Engineer: The target is a 4Fe-4S ferredoxin-type domain-containing protein from a Candidatus Bathyarchaeota archaeon, and the binder is an antibody Fv, numbered sequentially along each chain.

Target sequence: MTSEKSYILTEKCKRCEVCPPIQACPSKAFYRFDPDYPPVVDLEMCLGCGTCVETCPHKAVILKKPA

Starting design: VH: EVKLLESGPGLVQPSQTLSLTCTVSGFSSIISRDSWVRQPPGKGLEWIAAIYPNDYTAYNSALKSRLSINRDTSKSQVFLKMNSLQTEDTAIYFCTRREGLLRKEYWGPGTMVTVSS VL: DIQMTQSPPSLSASLGDKVTITCQASQDIDDLLAWYQQKPGKAPRQLIRYTSELELGTPSRFSGSGSGRDFSFSISNVASEDIASYYCLQFYDSWTFGAGTKLEIK

Here is the predicted structure of the unmutated complex.
Amino acid sequence: MTSEKSYILTEKCKRCEVCPPIQACPSKAFYRFDPDYPPVVDLEMCLGCGTCVETCPHKAVILKKPA
Amino acid sequence: EVKLLESGPGLVQPSQTLSLTCTVSGFSSIISRDSWVRQPPGKGLEWIAAIYPNDYTAYNSALKSRLSINRDTSKSQVFLKMNSLQTEDTAIYFCTRREGLLRKEYWGPGTMVTVSS
Amino acid sequence: DIQMTQSPPSLSASLGDKVTITCQASQDIDDLLAWYQQKPGKAPRQLIRYTSELELGTPSRFSGSGSGRDFSFSISNVASEDIASYYCLQFYDSWTFGAGTKLEIK
Repeated sequence: MTSEKSYILTEKCKRCEVCPPIQACPSKAFYRFDPDYPPVVDLEMCLGCGTCVETCPHKAVILKKPA
Repeated sequence: EVKLLESGPGLVQPSQTLSLTCTVSGFSSIISRDSWVRQPPGKGLEWIAAIYPNDYTAYNSALKSRLSINRDTSKSQVFLKMNSLQTEDTAIYFCTRREGLLRKEYWGPGTMVTVSS
Repeated sequence: DIQMTQSPPSLSASLGDKVTITCQASQDIDDLLAWYQQKPGKAPRQLIRYTSELELGTPSRFSGSGSGRDFSFSISNVASEDIASYYCLQFYDSWTFGAGTKLEIK
């Protein structure tokens, strides 16, 4: 269960000006380097809690096990 | 074990403001989403509001103008305020927590709120 | 708003039966659907999340399936402790519960 991590489905990401996953992530695992690109997830920092799945309005975040 | 307990006024009059408190006891991480869900007598469940880590909030769109959800993590309490109560707001109000690390959902027993003159 | 149409509103089964409850969403909600059980006089309990993932402690006789708009929840080998109301919940956009299905044992 906790082995799952957040991954961004870039085709669903709308690159919102304000990204709710960035705001709500308790470990601050979501980074945004450029507003024209989706945020990236630091898998080492990600806790696998699922907050981002629920808070993204375009449902661009999923939980899955790393390869 | 994590336990949730709602407390509220029981009986209130129309037009008043409802204030509910959910107290969380037992070990639980701050990595949690807390929500309020209500159930009118003999009817189904209705989601009302949620508060996520870093106090990111979400509200039922039909009720949003009347609602406020807050929490005080130092006291392990979650609060709901609902303005302009009407008789159709009569329901059992539940608080619920999804603990993010265990991916486990806990519910309080609910508290009955009756809106009547 | 996303509407959830849950069927049937009530259901009567014998011990050992298999029962199936359905929910239809008014739009595509991917797999963002959960199933809840509420026993009489008790708080709801989440049994299934993401359409088919059993929550910790959910007996394996419970199952869920579907995708997009059409979802099913089944109980195989119905037992007396399964007397409850069952609700689907979409969490794709906000939160919307189905109207519920009351299960009785005849």

How does the starting design sit on the target?

Analyst: All structures and outcomes here come from computed predictions, not from measurements. Heavy Tyr52 lies against target Thr51, Glu54 and Thr55 and hydrogen bonds to that glutamate, which also forms salt bridges with heavy Arg33 and light Arg49. Heavy Pro53, Asn54 and Tyr56 cover the target stretch from Pro20 to Pro26, and heavy Ile31 meets target Pro26, Leu47 and Cys49.

Heavy Arg103 pairs with target Glu4, which also has the like charge of light Glu53 nearby. Light Asp30 pairs with target Lys12, while light Leu32 and Tyr92 rest against target Lys59.

Engineer: The first trial is heavy Y52M, in CDR-H2, replacing the tyrosine that touches target Thr51, Glu54 and Thr55. What happens?

Analyst: Predicted affinity is far lower, so the starting design remains the incumbent. The variant cannot be placed on the target with confidence. Methionine is flexible and has neither a flat ring nor a hydroxyl, so it probably gives up both the broad packing and the hydrogen bond to target Glu54.

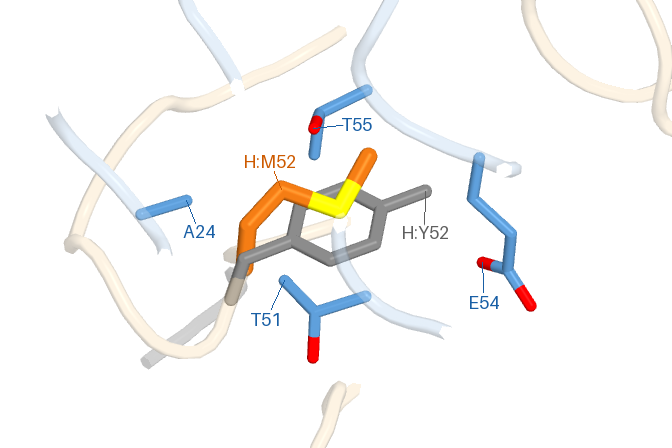
Heavy Y52M is laid onto the earlier pose near target Ala24, Thr51, Glu54 and Thr55, with the old side chain gray, the new one orange and target residues blue. Throughout, dashed lines are the polar contacts of just the one model drawn; the description keeps to bonds found in a majority of the models.

Engineer: What about heavy Y52W, replacing the same tyrosine on the same patch?

Analyst: This mutation is expected to enhance affinity, and the variant becomes the incumbent. Tryptophan keeps the packing on target Thr51, Glu54 and Thr55 and still hydrogen bonds to Glu54. Its larger ring system may cover the patch more fully, with the indole NH available as a donor.

Elsewhere, heavy Leu101 gains a backbone-to-backbone hydrogen bond with target Cys49 and contacts with target Gly50 and Val53, which may contribute. The salt bridges from heavy Arg103 to target Glu4 and from light Arg49 to target Glu54 are lost.

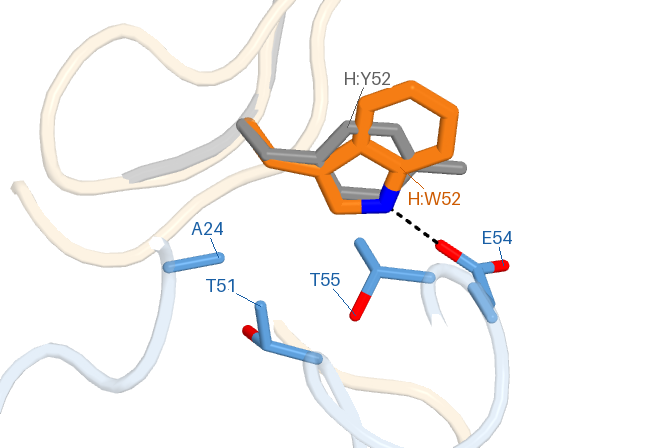
Heavy Y52W is shown with target Ala24, Thr51, Glu54 and Thr55.

Engineer: Next come heavy R33H and P53V together. The arginine, in CDR-H1, pairs with target Glu54, and the proline, in CDR-H2, sits against target Pro26 and Thr51. How do they fare?

Analyst: The modelled interaction gets much weaker, and neither mutation is kept. No reliable pose emerges. Histidine is shorter than arginine and mostly neutral, so it is unlikely to preserve the salt bridge, and valine lacks proline's restraint on the backbone. This trial cannot separate the two effects.

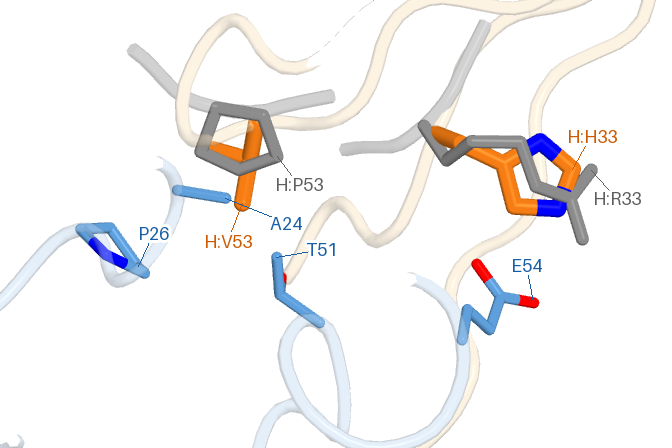
Heavy R33H and P53V are laid onto the earlier pose beside target Ala24, Pro26, Thr51 and Glu54.

Engineer: Heavy W52H puts a different ring in place of the tryptophan that covers target Thr51, Glu54 and Thr55. What is the prediction?

Analyst: It is expected to be a far weaker binder, so tryptophan stays. Its placement is too uncertain to assign contacts. Histidine is aromatic and can donate a hydrogen bond, which suggests that those properties are insufficient without the size and reach of tyrosine or tryptophan.

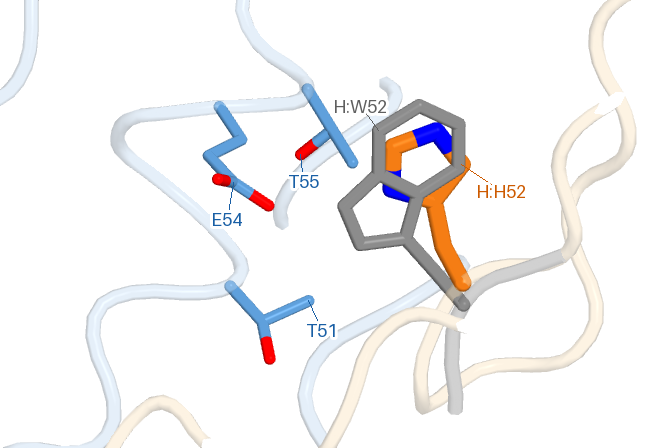
Heavy W52H is laid onto the earlier pose with target Thr51, Glu54 and Thr55.

Engineer: Light W95Y changes a CDR-L3 tryptophan that only grazes target Glu54. How does that come out?

Analyst: It is computed to be strongly unfavorable, and the incumbent stands. The variant has no dependable pose, and the faint original contact does not explain so large an effect. The tryptophan might support neighboring loops where the heavy and light chains meet, but that is conjecture.

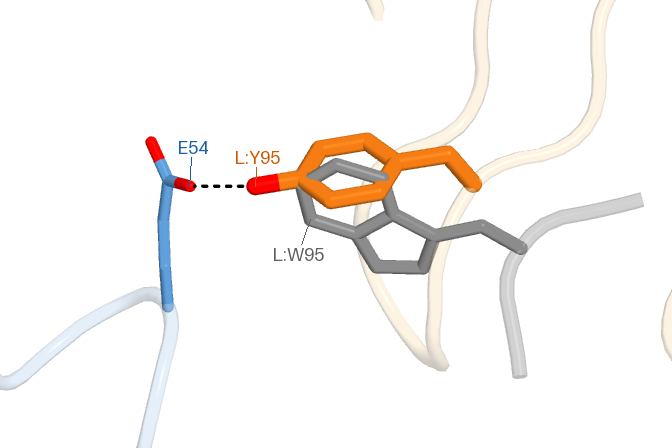
Light W95Y is shown beside target Glu54.

Engineer: In CDR-H3, heavy Leu101 hydrogen bonds backbone to backbone with target Cys49 and touches target Gly50, Val53, Glu54 and Leu63. What does heavy L101Y do?

Analyst: It is expected to reduce affinity, so leucine is retained. The tyrosine makes no lasting contact with the target, and heavy Leu102 loses its contact with target Leu63. Heavy Arg103 gains a salt bridge to target Glu4 and a hydrogen bond to the backbone of target Gly48, apparently without making up the difference. The longer, rigid ring probably does not fit where leucine sits, displacing the loop.

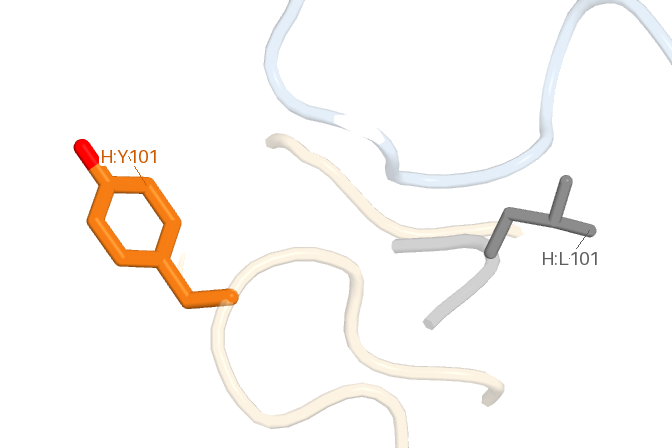
Heavy L101Y is shown with the old binder laid onto the new pose and no target residues drawn.

Engineer: Heavy I31M alters a CDR-H1 isoleucine that now rests on target Pro26 and Cys49. What follows?

Analyst: Predicted affinity is about the same, and the incumbent keeps isoleucine. Methionine still touches target Cys49 but trades Pro26 for Leu47. One hydrophobic contact seems to substitute for another on this nonpolar patch.

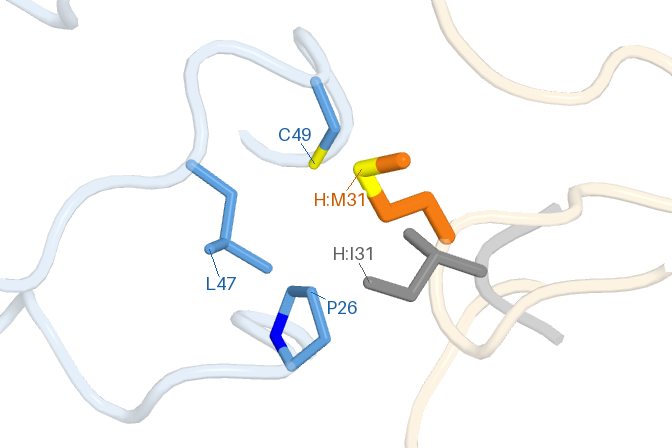
Heavy I31M is shown with target Pro26, Leu47 and Cys49.

Engineer: Now take heavy R33N with light Y50P. The arginine has its salt bridge to target Glu54, while the tyrosine, in CDR-L2, just brushes target Val53.

Analyst: The pair is expected to reduce affinity sharply and is dropped. There is no trustworthy pose to inspect. Asparagine lacks arginine's charge and reach, and proline could distort the light-chain loop. Both trials that replace heavy Arg33 fare badly, but each includes another mutation, so the arginine's importance remains an inference.

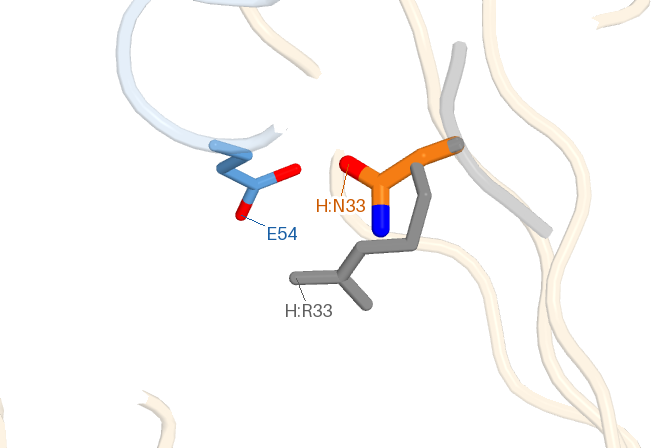
Heavy R33N is laid onto the earlier pose next to target Glu54.

Engineer: What does heavy W52S give, with serine replacing the tryptophan on target Thr51, Glu54 and Thr55?

Analyst: The modelled interaction gets far weaker, and tryptophan again stays. The prediction settles on no clear arrangement. Serine has a hydroxyl, as tyrosine does, but is probably too short to span the patch. Together, the variants at this position point to a need for a large aromatic ring, plausibly helped by a donor that reaches target Glu54.

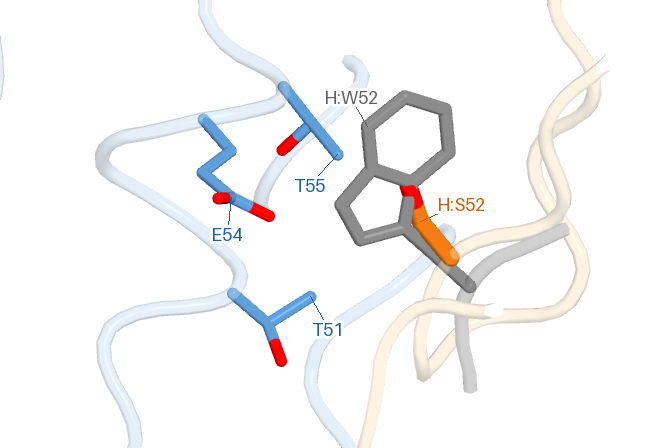
Heavy W52S is laid onto the earlier pose with target Thr51, Glu54 and Thr55.

Engineer: Heavy Asn54, in CDR-H2, hydrogen bonds to the backbone of target Gln23, Ala24 and Cys25 and leans on Ala24. How does heavy N54G compare?

Analyst: It is computed to be roughly neutral and is not carried forward. Glycine hydrogen bonds to target Gln23 through its own backbone, and heavy Tyr56 gains contact with that glutamine. These may offset the loss. The asparagine's hydrogen bonds may also be worth little overall, since polar groups must give up water to form them.

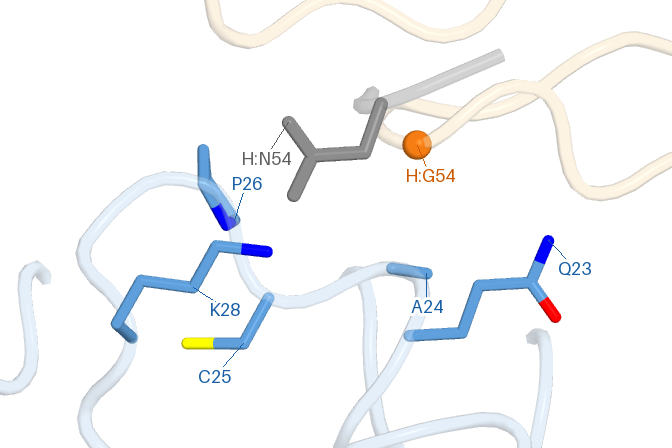
Heavy N54G is shown with target Gln23, Ala24, Cys25, Pro26 and Lys28.

Engineer: Heavy P53E replaces the proline lying against target Pro26 and Thr51. What is the result?

Analyst: Predicted affinity is much lower, so proline remains. The variant's position on the target is unresolved. Glutamate would bring a charge into a largely nonpolar contact, in the neighborhood of the acidic target Glu54. Removing proline may also loosen the loop that presents heavy Trp52.

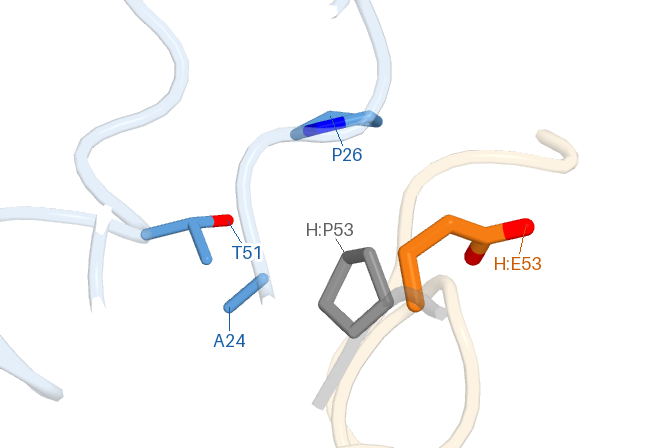
Heavy P53E is shown with target Ala24, Pro26 and Thr51.

Engineer: Light L32Y, in CDR-L1, comes with light Y92F, in CDR-L3. Both old residues touch target Lys59, and light Tyr92 also hydrogen bonds to it through the backbone. How does this pair fare?

Analyst: The variant is expected to be a much stronger binder and becomes the incumbent. Light Tyr32 and Phe92 both lie against target Lys59, and the backbone hydrogen bond persists. Heavy Ile30 gains contacts with target Pro26 and Leu47, heavy Tyr56 reaches target Gln23, and heavy Ile31 leaves target Pro26.

Aromatic faces suit lysine's long hydrocarbon stem and positive tip, so the rings may hold it more snugly. Still, the local contacts change too little to explain the size of the gain, and neither mutation can be credited alone.

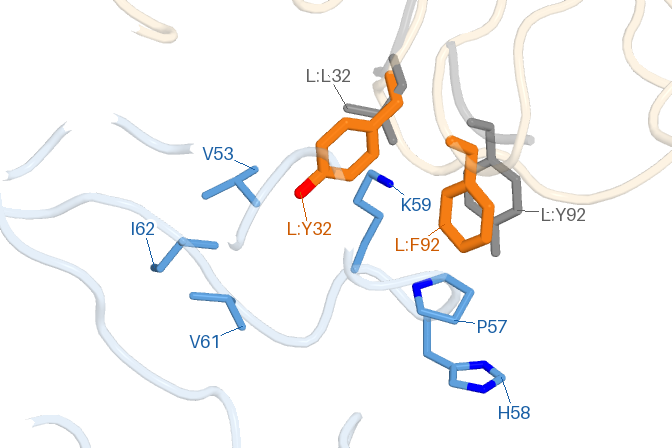
Light L32Y and Y92F are shown with target Val53, Pro57, His58, Lys59, Val61 and Ile62.

Engineer: Heavy G100L adds a side chain in CDR-H3, where glycine hardly reaches target Cys49. What does that do?

Analyst: The modelled interaction gets stronger, and the mutation joins the incumbent. The leucine settles against target Cys49 and Thr51, probably filling space that glycine leaves empty. Heavy Leu101 loses its backbone hydrogen bond to target Cys49 but gains packing on that residue and on target Leu47. Heavy Ile31 returns to target Pro26 as heavy Ile30 lets go of target Pro26 and Leu47.

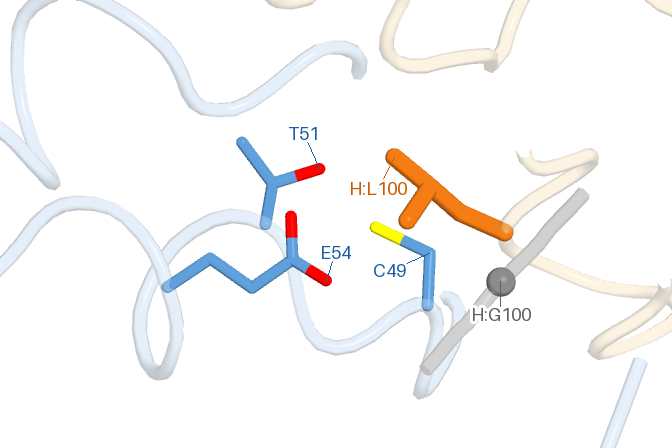
Heavy G100L is shown with target Cys49, Thr51 and Glu54.

Engineer: Consider heavy P53V with heavy Y56H. The proline touches target Pro26 and Thr51, and the tyrosine spans target Pro20, Gln23, Ala24 and Thr55. What is predicted?

Analyst: The combination is computed to be unfavorable, leaving the incumbent in place. Valine keeps target Pro26 but loses Thr51. Histidine retains target Pro20, Ala24 and Thr55 and hydrogen bonds to Gln23. Reduced packing or a looser loop may outweigh that new bond, though either mutation could be responsible.

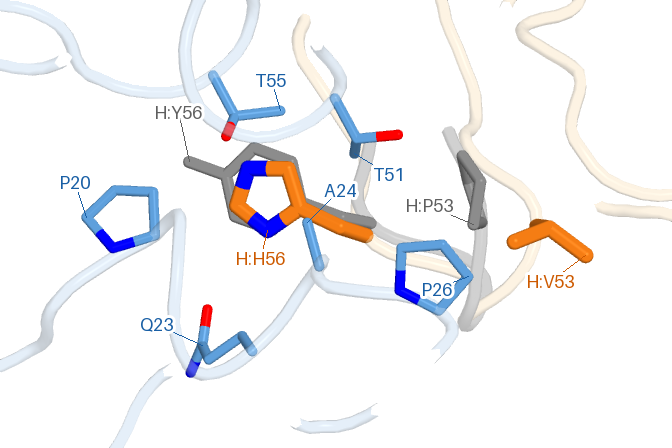
Heavy P53V and Y56H are shown with target Pro20, Gln23, Ala24, Pro26, Thr51 and Thr55.

Engineer: And light Y50M, at the tyrosine that skims target Val53?

Analyst: Predicted affinity is essentially unchanged, so tyrosine stays. Methionine finds no consistent contact with the target, and heavy Leu100 loses its contact with target Thr51. The ring seems to contribute little here, although tolerance of methionine does not establish that proline would be harmless.

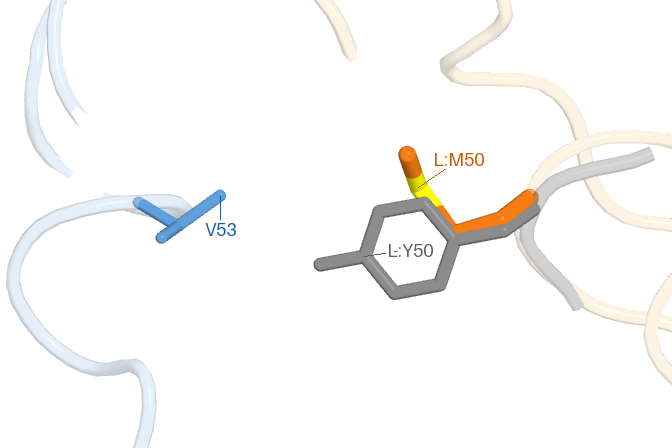
Light Y50M is shown beside target Val53.

Engineer: Which design is best overall?

Analyst: It is the one carrying heavy Y52W and G100L with light L32Y and Y92F, and its predicted affinity is far higher than that of the start.

Final design: VH: EVKLLESGPGLVQPSQTLSLTCTVSGFSSIISRDSWVRQPPGKGLEWIAAIWPNDYTAYNSALKSRLSINRDTSKSQVFLKMNSLQTEDTAIYFCTRRELLLRKEYWGPGTMVTVSS VL: DIQMTQSPPSLSASLGDKVTITCQASQDIDDYLAWYQQKPGKAPRQLIRYTSELELGTPSRFSGSGSGRDFSFSISNVASEDIASYYCLQFFDSWTFGAGTKLEIK

Its interface is modelled with confidence. Light Tyr32 touches target Val53 as well as Lys59, and light Trp95 rests on target Glu54. The salt bridges from heavy Arg103 to target Glu4 and from light Arg49 to target Glu54 are present again.

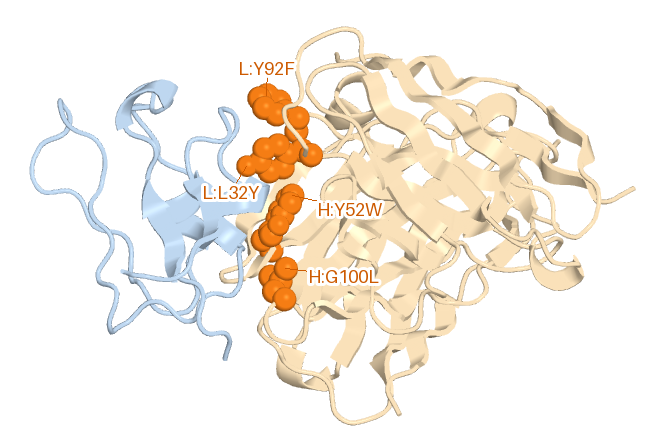
The whole final complex is shown with the target pale blue, the binder pale orange and the side chains that differ from the start as orange spheres.

Engineer: So what does this target want from a binder?

Analyst: The predictions favor a large aromatic hydrogen-bond donor at heavy 52, over target Thr51, Glu54 and Thr55, with tryptophan ahead of tyrosine. Around it they favor proline at heavy 53, tryptophan at light 95 and, less certainly, arginine at heavy 33 to pair with target Glu54. They also favor leucines at heavy 100 and 101 on the nonpolar surface around target Cys49, and the combination of light Tyr32 and Phe92 against target Lys59.

Heavy 31, heavy 54 and light 50 each tolerate the single mutation tried alone there. The predictions argue against smaller or flexible side chains at heavy 52, an acidic one at heavy 53, tyrosine at heavy 101 or light 95, and valine at heavy 53 combined with histidine at heavy 56.